# Fitting a helical minibinder to a DUF3276 protein

How does a binder grip a surface where oily rings sit among charged side chains? Covering a ring is usually favorable, but covering a charge strips away its water, and that cost has to be repaid. Our target, a DUF3276 family protein from Spirochaetaceae, presents this mixture on its strands and loops.

Here is the target: MGKRGELFTEKLFSENGSKTYFFNVKENRFGDYFLNIVESSKNDNGRFDRYSIIVFEEDLDLFVSDFRKAATAAKEMDSEYMKELRTGSGKRVYTFHVKKSSRGDFNLIIGESRSNYSGSFQNESIKVFTEDLEKFLENFEKSVAFIESK

And here is our 91-residue starting binder: SAAAEARAEQLERLFARRLVAHANEFKARADEAFARGRITEQQQQQRRQDTDDDADEILWLFFIYLRRNPGATVADVQEFLQEYREHREQQ

Co-folded model of the target and the binder:
């Protein structure tokens, strides 16, 4: 919950206009960084649903490695892909899916499962359409590069 | 040590219980503000979501703190709860 606020932010609009992605880096009170990736998506009612993934610095190297493999699989548009990353604490699990859509293209889906402060399980997922993948990757890598420069 | 782990678990449970109480207070404030016409329904739901998200974040920070500070006490619980309250009050 640090008092330092956001140190880095990038924003990406999807090609079809239905989604906005945010790539935020924050610093906690201990000086550790974490990455927050947010998807804001317009629903059928004209409102926006928000989905959020958080990656702490201690998990970042493994997250980035698995993310890059999934992104490569998505670019190849060849077969489905799935990888699970369980954090060292065991309290968070990330998933990286490449799934064929009904339109026939391959979407990248990034998920996080964790227990929340009240003891319930919380699942979040972000979907990246094939046409947005290159720009999504570019902004993701900028946010990682920011953390690594510190 | 087994004793240090048991104490950390006790502090985690205490923190989580108190954190739930504070989060519920802030969500009730958002609900009241909506009921009184001060904010929209979308703003109410966003404030409730932010309250839960901030609570999850401070819980993770507290877990990290406990792993790094085996001498932690109830005073540390109070300090982290105060940080959460102060952050929410400024939102």
């Amino acid at each position: 919950m640090g008092k330092r606020g956001e140190l880095f932010t990038e924003k990406l609009f999807s090609e079809n206009g239905s989604k906005t992605y945010f790539f935020n880096v924050k610093e906690n009170r201990f000086g550790d960084y974490f990455l927050n990736i947010v998807e804001s998506s317009k629903n059928d009612n004209g409102r926006f649903d928000r989905y959020s993934i958080i990656v702490f610095e201690e998990d970042l190297d493994l997250f980035v490695s698995d993310f890059r493999k999934a992104a490569t699989a998505a670019k190849e548009m060849d077969s489905e892909y799935m990888k699970e990353l369980r954090t060292g604490s065991g309290k968070r699990v990330y998933t990286f899916h490449v799934k064929k859509s009904s339109r026939g293209d391959f979407n990248l889906i990034i998920g996080e499962s964790r227990s929340n402060y009240s003891g319930s399980f919380q699942n979040e997922s972000i979907k990246v359409f094939t046409e947005d993948l290159e720009k999504f990757l570019e902004n993701f890598e900028k946010s990682v590069a920011f953390i690594e420069s510190k | 040590s087994a004793a240090a782990e048991a104490r950390a678990e006790q502090l985690e449970r205490l923190f989580a219980r108190r954190l739930v109480a504070h989060a519920n207070e802030f969500k009730a404030r958002a609900d009241e503000a909506f009921a009184r016409g001060r904010i929209t329904e979308q703003q109410q739901q966003q404030r409730r979501q932010d309250t839960d998200d901030d609570a999850d974040e401070i819980l993770w920070l507290f877990f990290i703190y406990l792993r790094r500070n085996p001498g932690a006490t109830v005073a540390d619980v109070q300090e982290f709860l105060q940080e959460y309250r102060e952050h929410r009050e400024q939102q």

Every structure and outcome here is a computed prediction, with nothing measured at the bench. Each design makes changes to the incumbent, the best binder so far.

## Phe63→Tyr and His87→Met

We begin in helices 2 and 3. The starting binder has no reliable placement on the target, so neither old residue has assignable contacts. The pair is expected to make little difference, and the incumbent stays. Placement remains uncertain.

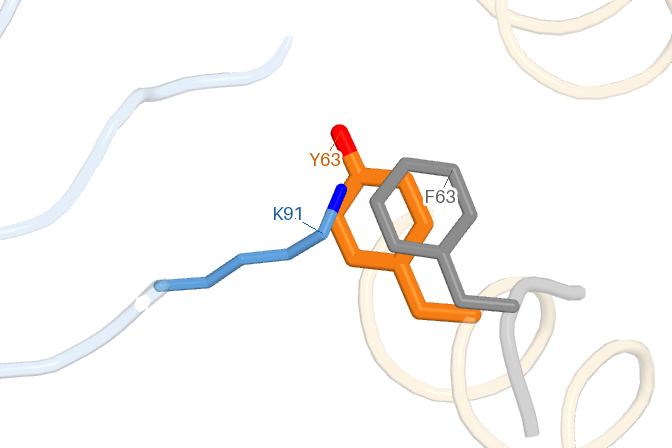
Phe63→Tyr near target Lys91, with the old side chain gray, the new one orange and the target's residues blue. Here and below, any dashes link polar atoms that lie close in one sampled model; the text goes by what most predictions agree on, which may be fewer bonds.

## Leu19→Phe and Phe80→Tyr

Still without known contacts, we add a ring in helix 1 and a hydroxyl in helix 3. This is expected to hurt, and we keep neither. With no settled arrangement, contacts cannot tell us why.

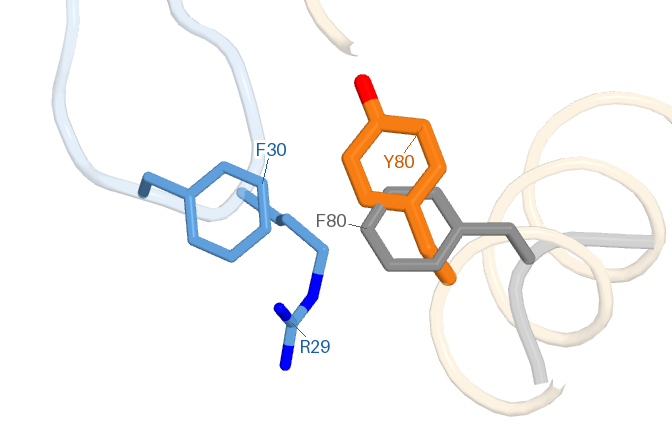
Phe80→Tyr near target Arg29 and Phe30.

## Ala16→Met

Next, a helix 1 methyl group with no established partner becomes a long, flexible, nonpolar side chain. The change is predicted to stabilize the complex, giving us a new incumbent. The binder now takes a definite position, with its Met16 against target Tyr117. Methionine probably reaches ring surface on that loop that alanine cannot.

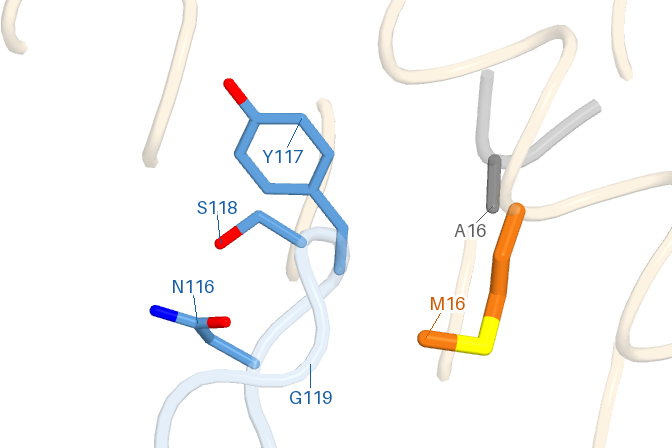
Ala16→Met with target Asn116, Tyr117, Ser118 and Gly119.

## Leu61→Phe

In helix 2, Leu61 rests against target Asn28. Phenylalanine is predicted to leave stability about the same, so leucine stays. The ring keeps that contact and adds target Phe34 and Phe56, while binder Glu79 meets target Arg29. Notice that extra contacts need not improve a design.

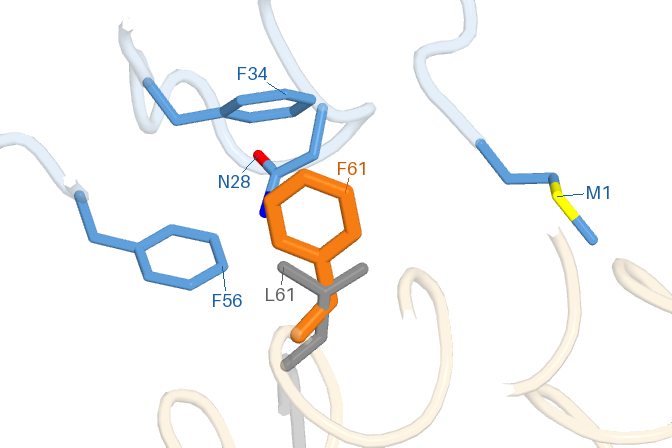
Leu61→Phe with target Met1, Asn28, Phe34 and Phe56.

## Trp60→Glu and Phe80→Gln

Binder Trp60 lies against target Phe56, Lys91, Arg92 and Arg114, and binder Phe80 against target Phe30. Making both polar is expected to hurt badly, and the incumbent stands. The binder no longer settles into place. Lost aromatic packing is the likely cause, though we cannot apportion it between the positions.

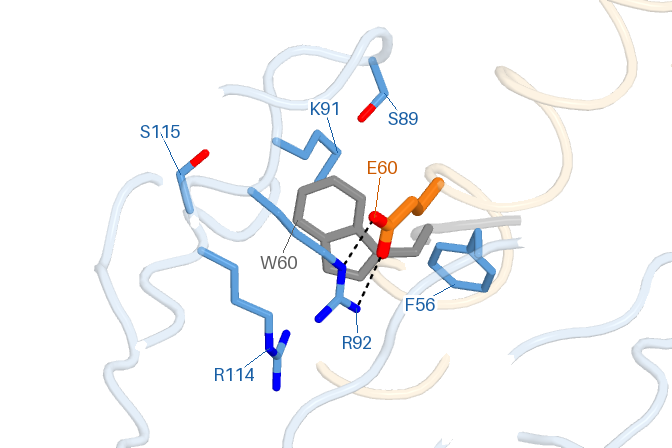
Trp60→Glu with target residues including Phe56, Lys91, Arg92 and Arg114.

## Ile58→Ser and Tyr65→Asn

Both positions are in helix 2, where Ile58 has no consistent partner and Tyr65 touches target Phe30. Together the changes are expected to help, and both go forward. Ser58 hydrogen-bonds to target Arg29, Asn65 makes no lasting contact, and binder Glu83 now meets target Phe30. Smaller polar residues may accommodate this loop better, but neither is tested alone.

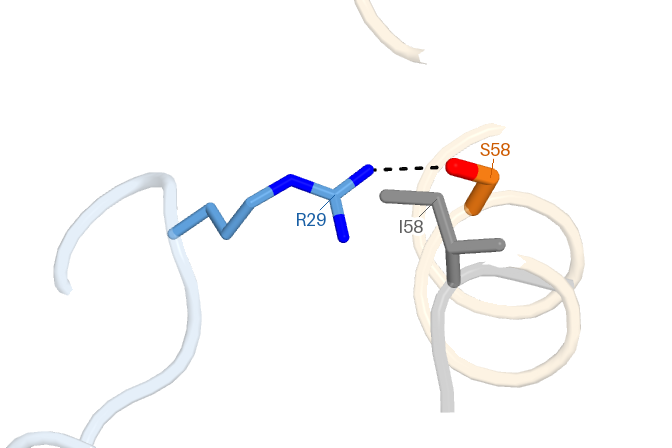
Ile58→Ser with target Arg29.

## Asp56→Asn and Phe63→Ile

On helix 2, Asp56 touches target Asn116 and hydrogen-bonds to the backbone of target Tyr117, while Phe63 leans on target Lys91. This design is predicted to destabilize the complex, so we drop it.

Asn56 preserves the old contacts and adds a hydrogen bond to target Gln122, but Ile63 finds no regular partner. Binder Glu57, Ser58 and Glu83 also lose links to target Arg4, Arg29 and Phe30, respectively. Those losses may outweigh the gain.

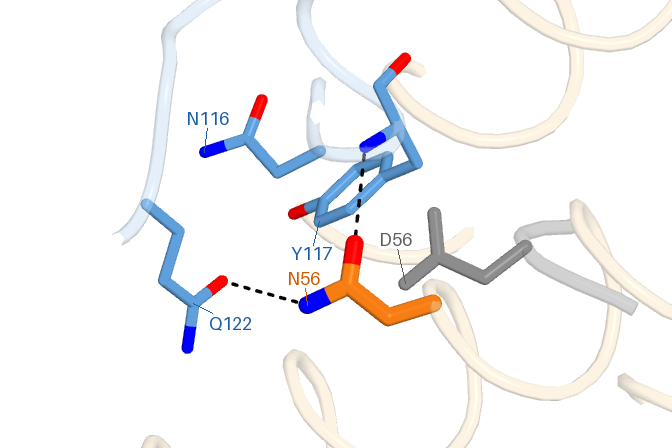
Asp56→Asn with target Asn116, Tyr117 and Gln122.

## Glu57→His and Ser58→Thr

Binder Glu57 forms salt bridges with target Arg4 and Arg29 and hydrogen-bonds to the latter's backbone. Its neighbor Ser58 also bonds to target Arg29. Replacing both is predicted to destabilize the complex severely, and we keep the incumbent. No dependable placement survives. Removing a negative charge beside arginines is a plausible cause, although threonine's branching could contribute.

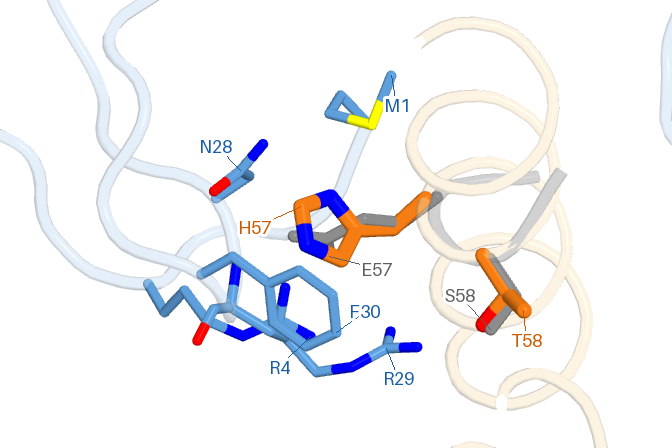
Glu57→His and Ser58→Thr laid onto the earlier design's pose, with target Met1, Arg4, Asn28, Arg29 and Phe30.

## Trp60→Val and His87→Arg

Binder Trp60 now covers target Met1, Asn28, Phe34 and Phe56. Binder His87 hydrogen-bonds to target Arg4 and touches target Arg29. These changes are expected to hurt and are discarded. The binder shifts, Val60 retains only target Phe56, and Arg87 sits near target Lys26. Reduced packing and repulsion between positive charges could both matter, despite new salt bridges elsewhere.

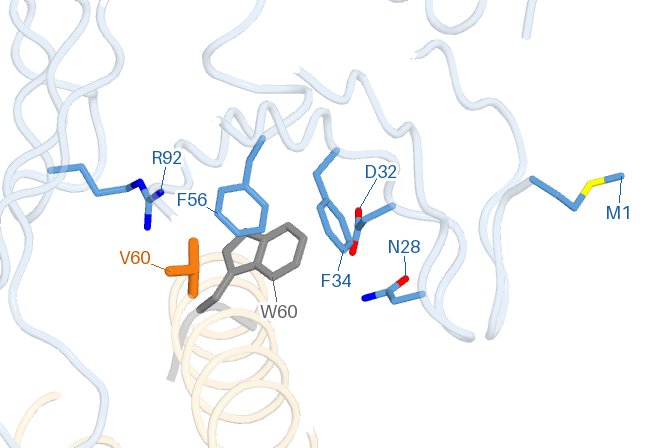
Trp60→Val with target residues including Met1, Asn28, Phe34 and Phe56.

## Ala23→Leu and Leu61→Phe

Ala23, in helix 1, touches target Tyr117, and binder Leu61 lies along target Asn28, Arg29 and Phe30. Enlarging both is expected to hurt greatly, so the incumbent holds.

Phe61 meets target Asn28, Phe34 and Phe56. Leu23 still touches the tyrosine, but the binder moves: its Leu19 and Lys27 let go of that residue, and its Val20 leaves target Ser118. Perhaps leucine crowds the loop.

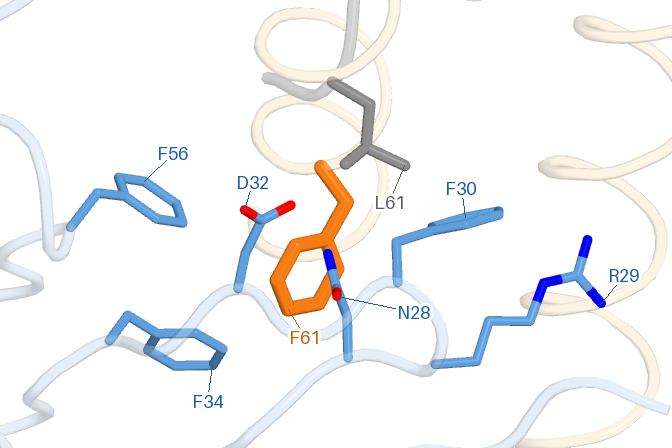
Leu61→Phe with target Asn28, Arg29, Phe30, Asp32, Phe34 and Phe56.

## Asp56→Asn and Leu61→Phe

Again binder Asp56 starts against target Asn116 and Tyr117, and binder Leu61 against target Asn28 through Phe30. This combination is predicted to stabilize the complex substantially and becomes the incumbent.

Asn56 keeps the same partners. The binder repositions, bedding Phe61 among target Arg4, Lys26, Glu27, Asn28, Asp32 and Phe34. Binder Glu57, Trp60 and Phe63 gain target Phe34, Ile54 and Phe56, respectively, while binder Ser58 and Glu83 give up polar links to target Arg29. Fuller coverage of the strands probably explains the gain. Neither change belonged to an improved design before, which suggests that they depend on context, perhaps on each other.

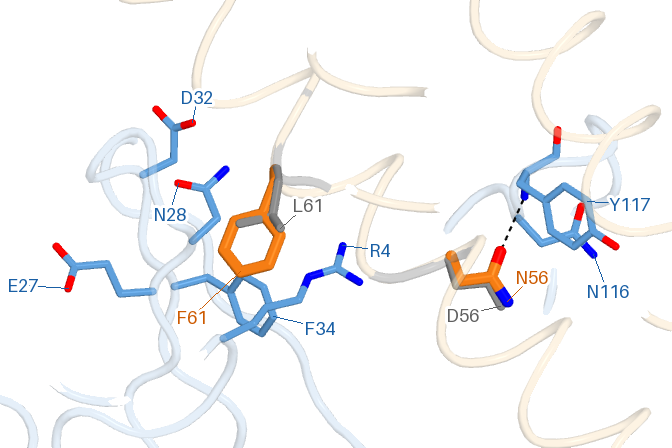
Leu61→Phe and Asp56→Asn, with the old binder laid onto the new pose, near target Arg4, Glu27, Asn28, Asp32, Phe34, Asn116 and Tyr117.

## Glu12→Gln and Phe61→His

Glu12, in helix 1, forms a salt bridge with target Lys91, and binder Phe61 occupies the patch we just described. The prediction is that this pair destabilizes the complex, so neither is retained.

Gln12 only grazes target Ser89 and Lys91. His61 touches target Phe30 and hydrogen-bonds to target Asp32, as the binder slides and its Trp60 leaves target Phe34 and Ile54. Either the lost charge or the more polar ring could be responsible.

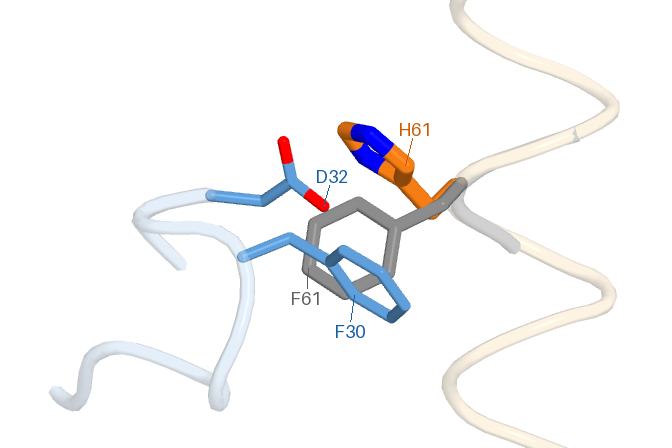
Phe61→His, with the old binder laid onto the new pose, near target Phe30 and Asp32.

## Glu12→Arg and His87→Gln

Binder Glu12 pairs with target Lys91, and binder His87 rests on target Arg4. Changing both is expected to hurt considerably, and the incumbent remains. Arg12 brings positive charge beside the lysine, Gln87 scarcely reaches the arginine, and binder Trp60 again loses target Phe34 and Ile54. Turning attraction into repulsion probably contributes, though it is not isolated here.

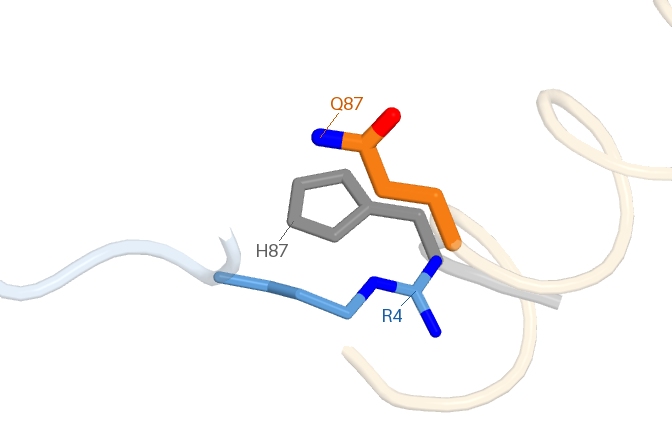
His87→Gln with target Arg4.

## Glu57→Ile

Binder Glu57 now lies against target Phe34, and isoleucine offers that ring a nonpolar neighbor. This change alone is predicted to destabilize the complex sharply, so glutamate stays. The binder loses its defined position. The old contact does not explain this, but glutamate may suit the nearby positive charges, and a β-branched residue may fit the helix poorly.

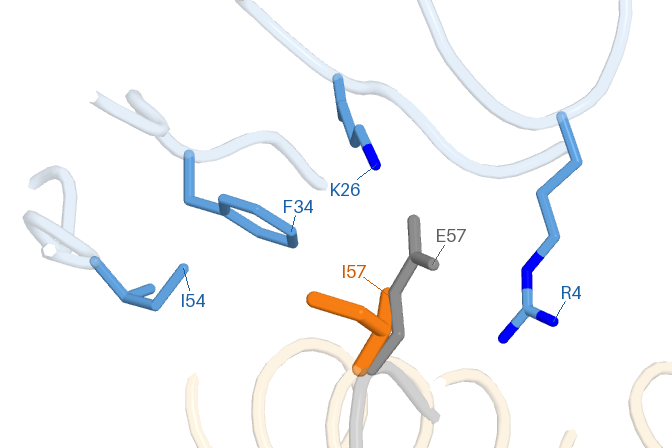
Glu57→Ile laid onto the earlier design's pose, with target Arg4, Lys26, Phe34 and Ile54.

## Phe80→Arg

Binder Phe80 meets target Phe30, ring against ring. Arginine here is expected to hurt a great deal and is not kept. It still touches that ring, but the binder shifts. Its Asp54 gains bonds to target Arg29, while its Glu57 and Trp60 lose target Phe34. Phenylalanine may help hold the helices in register with the strands.

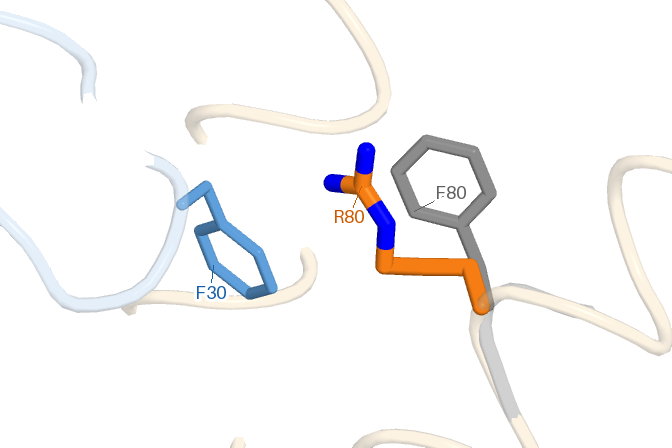
Phe80→Arg, with the old binder laid onto the new pose, near target Phe30.

## What this target wants

The best design carries Ala16→Met, Asp56→Asn, Ile58→Ser, Leu61→Phe and Tyr65→Asn. Its interface is confidently modelled, and its complex is predicted to be far more stable than the starting one.

Its sequence is: SAAAEARAEQLERLFMRRLVAHANEFKARADEAFARGRITEQQQQQRRQDTDDDANESLWFFFINLRRNPGATVADVQEFLQEYREHREQQ

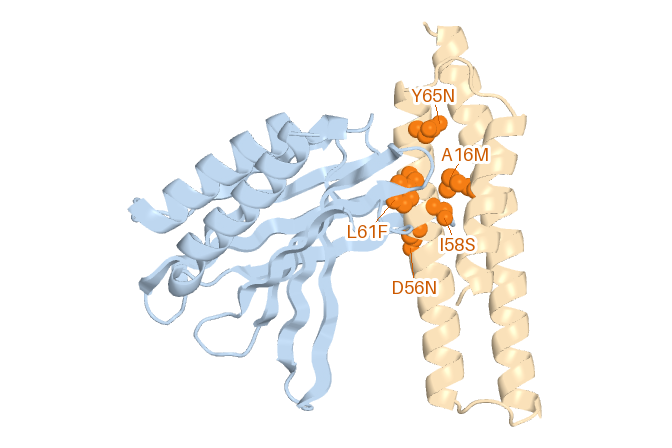
The whole final complex, with the target pale blue, the binder pale orange and side chains that differ from the start as orange spheres.

First, the predictions favor a nonpolar cradle for target Tyr117. The binder builds it from Met16, Leu19, Val20, Leu59 and the small Ala23 and Ala55, with hydrogen bonds from Lys27, Asp52 and Asn56.

Second, they favor aromatic side chains. Binder Trp60, Phe61 and Phe63, joined by Ile64, cover the surface around target Phe34 and Phe56, while binder Phe80 meets target Phe30.

Third, they favor complementary polar partners. Binder Glu12, Glu83 and Glu86 pair with target Lys91, Arg4 and Arg29, and binder Arg67 and Arg68 with target Glu58 and Asp32. Binder Ser58 and Asn65 hydrogen-bond to target Arg4 and Asp32, and binder position 57 does best as glutamate.

The clearest predicted penalties are for isoleucine at binder position 57 and arginine at 80. Paired changes suggest, less certainly, avoiding extra bulk at 23, smaller side chains at 60, histidine at 61, and positive charges facing the target's lysines.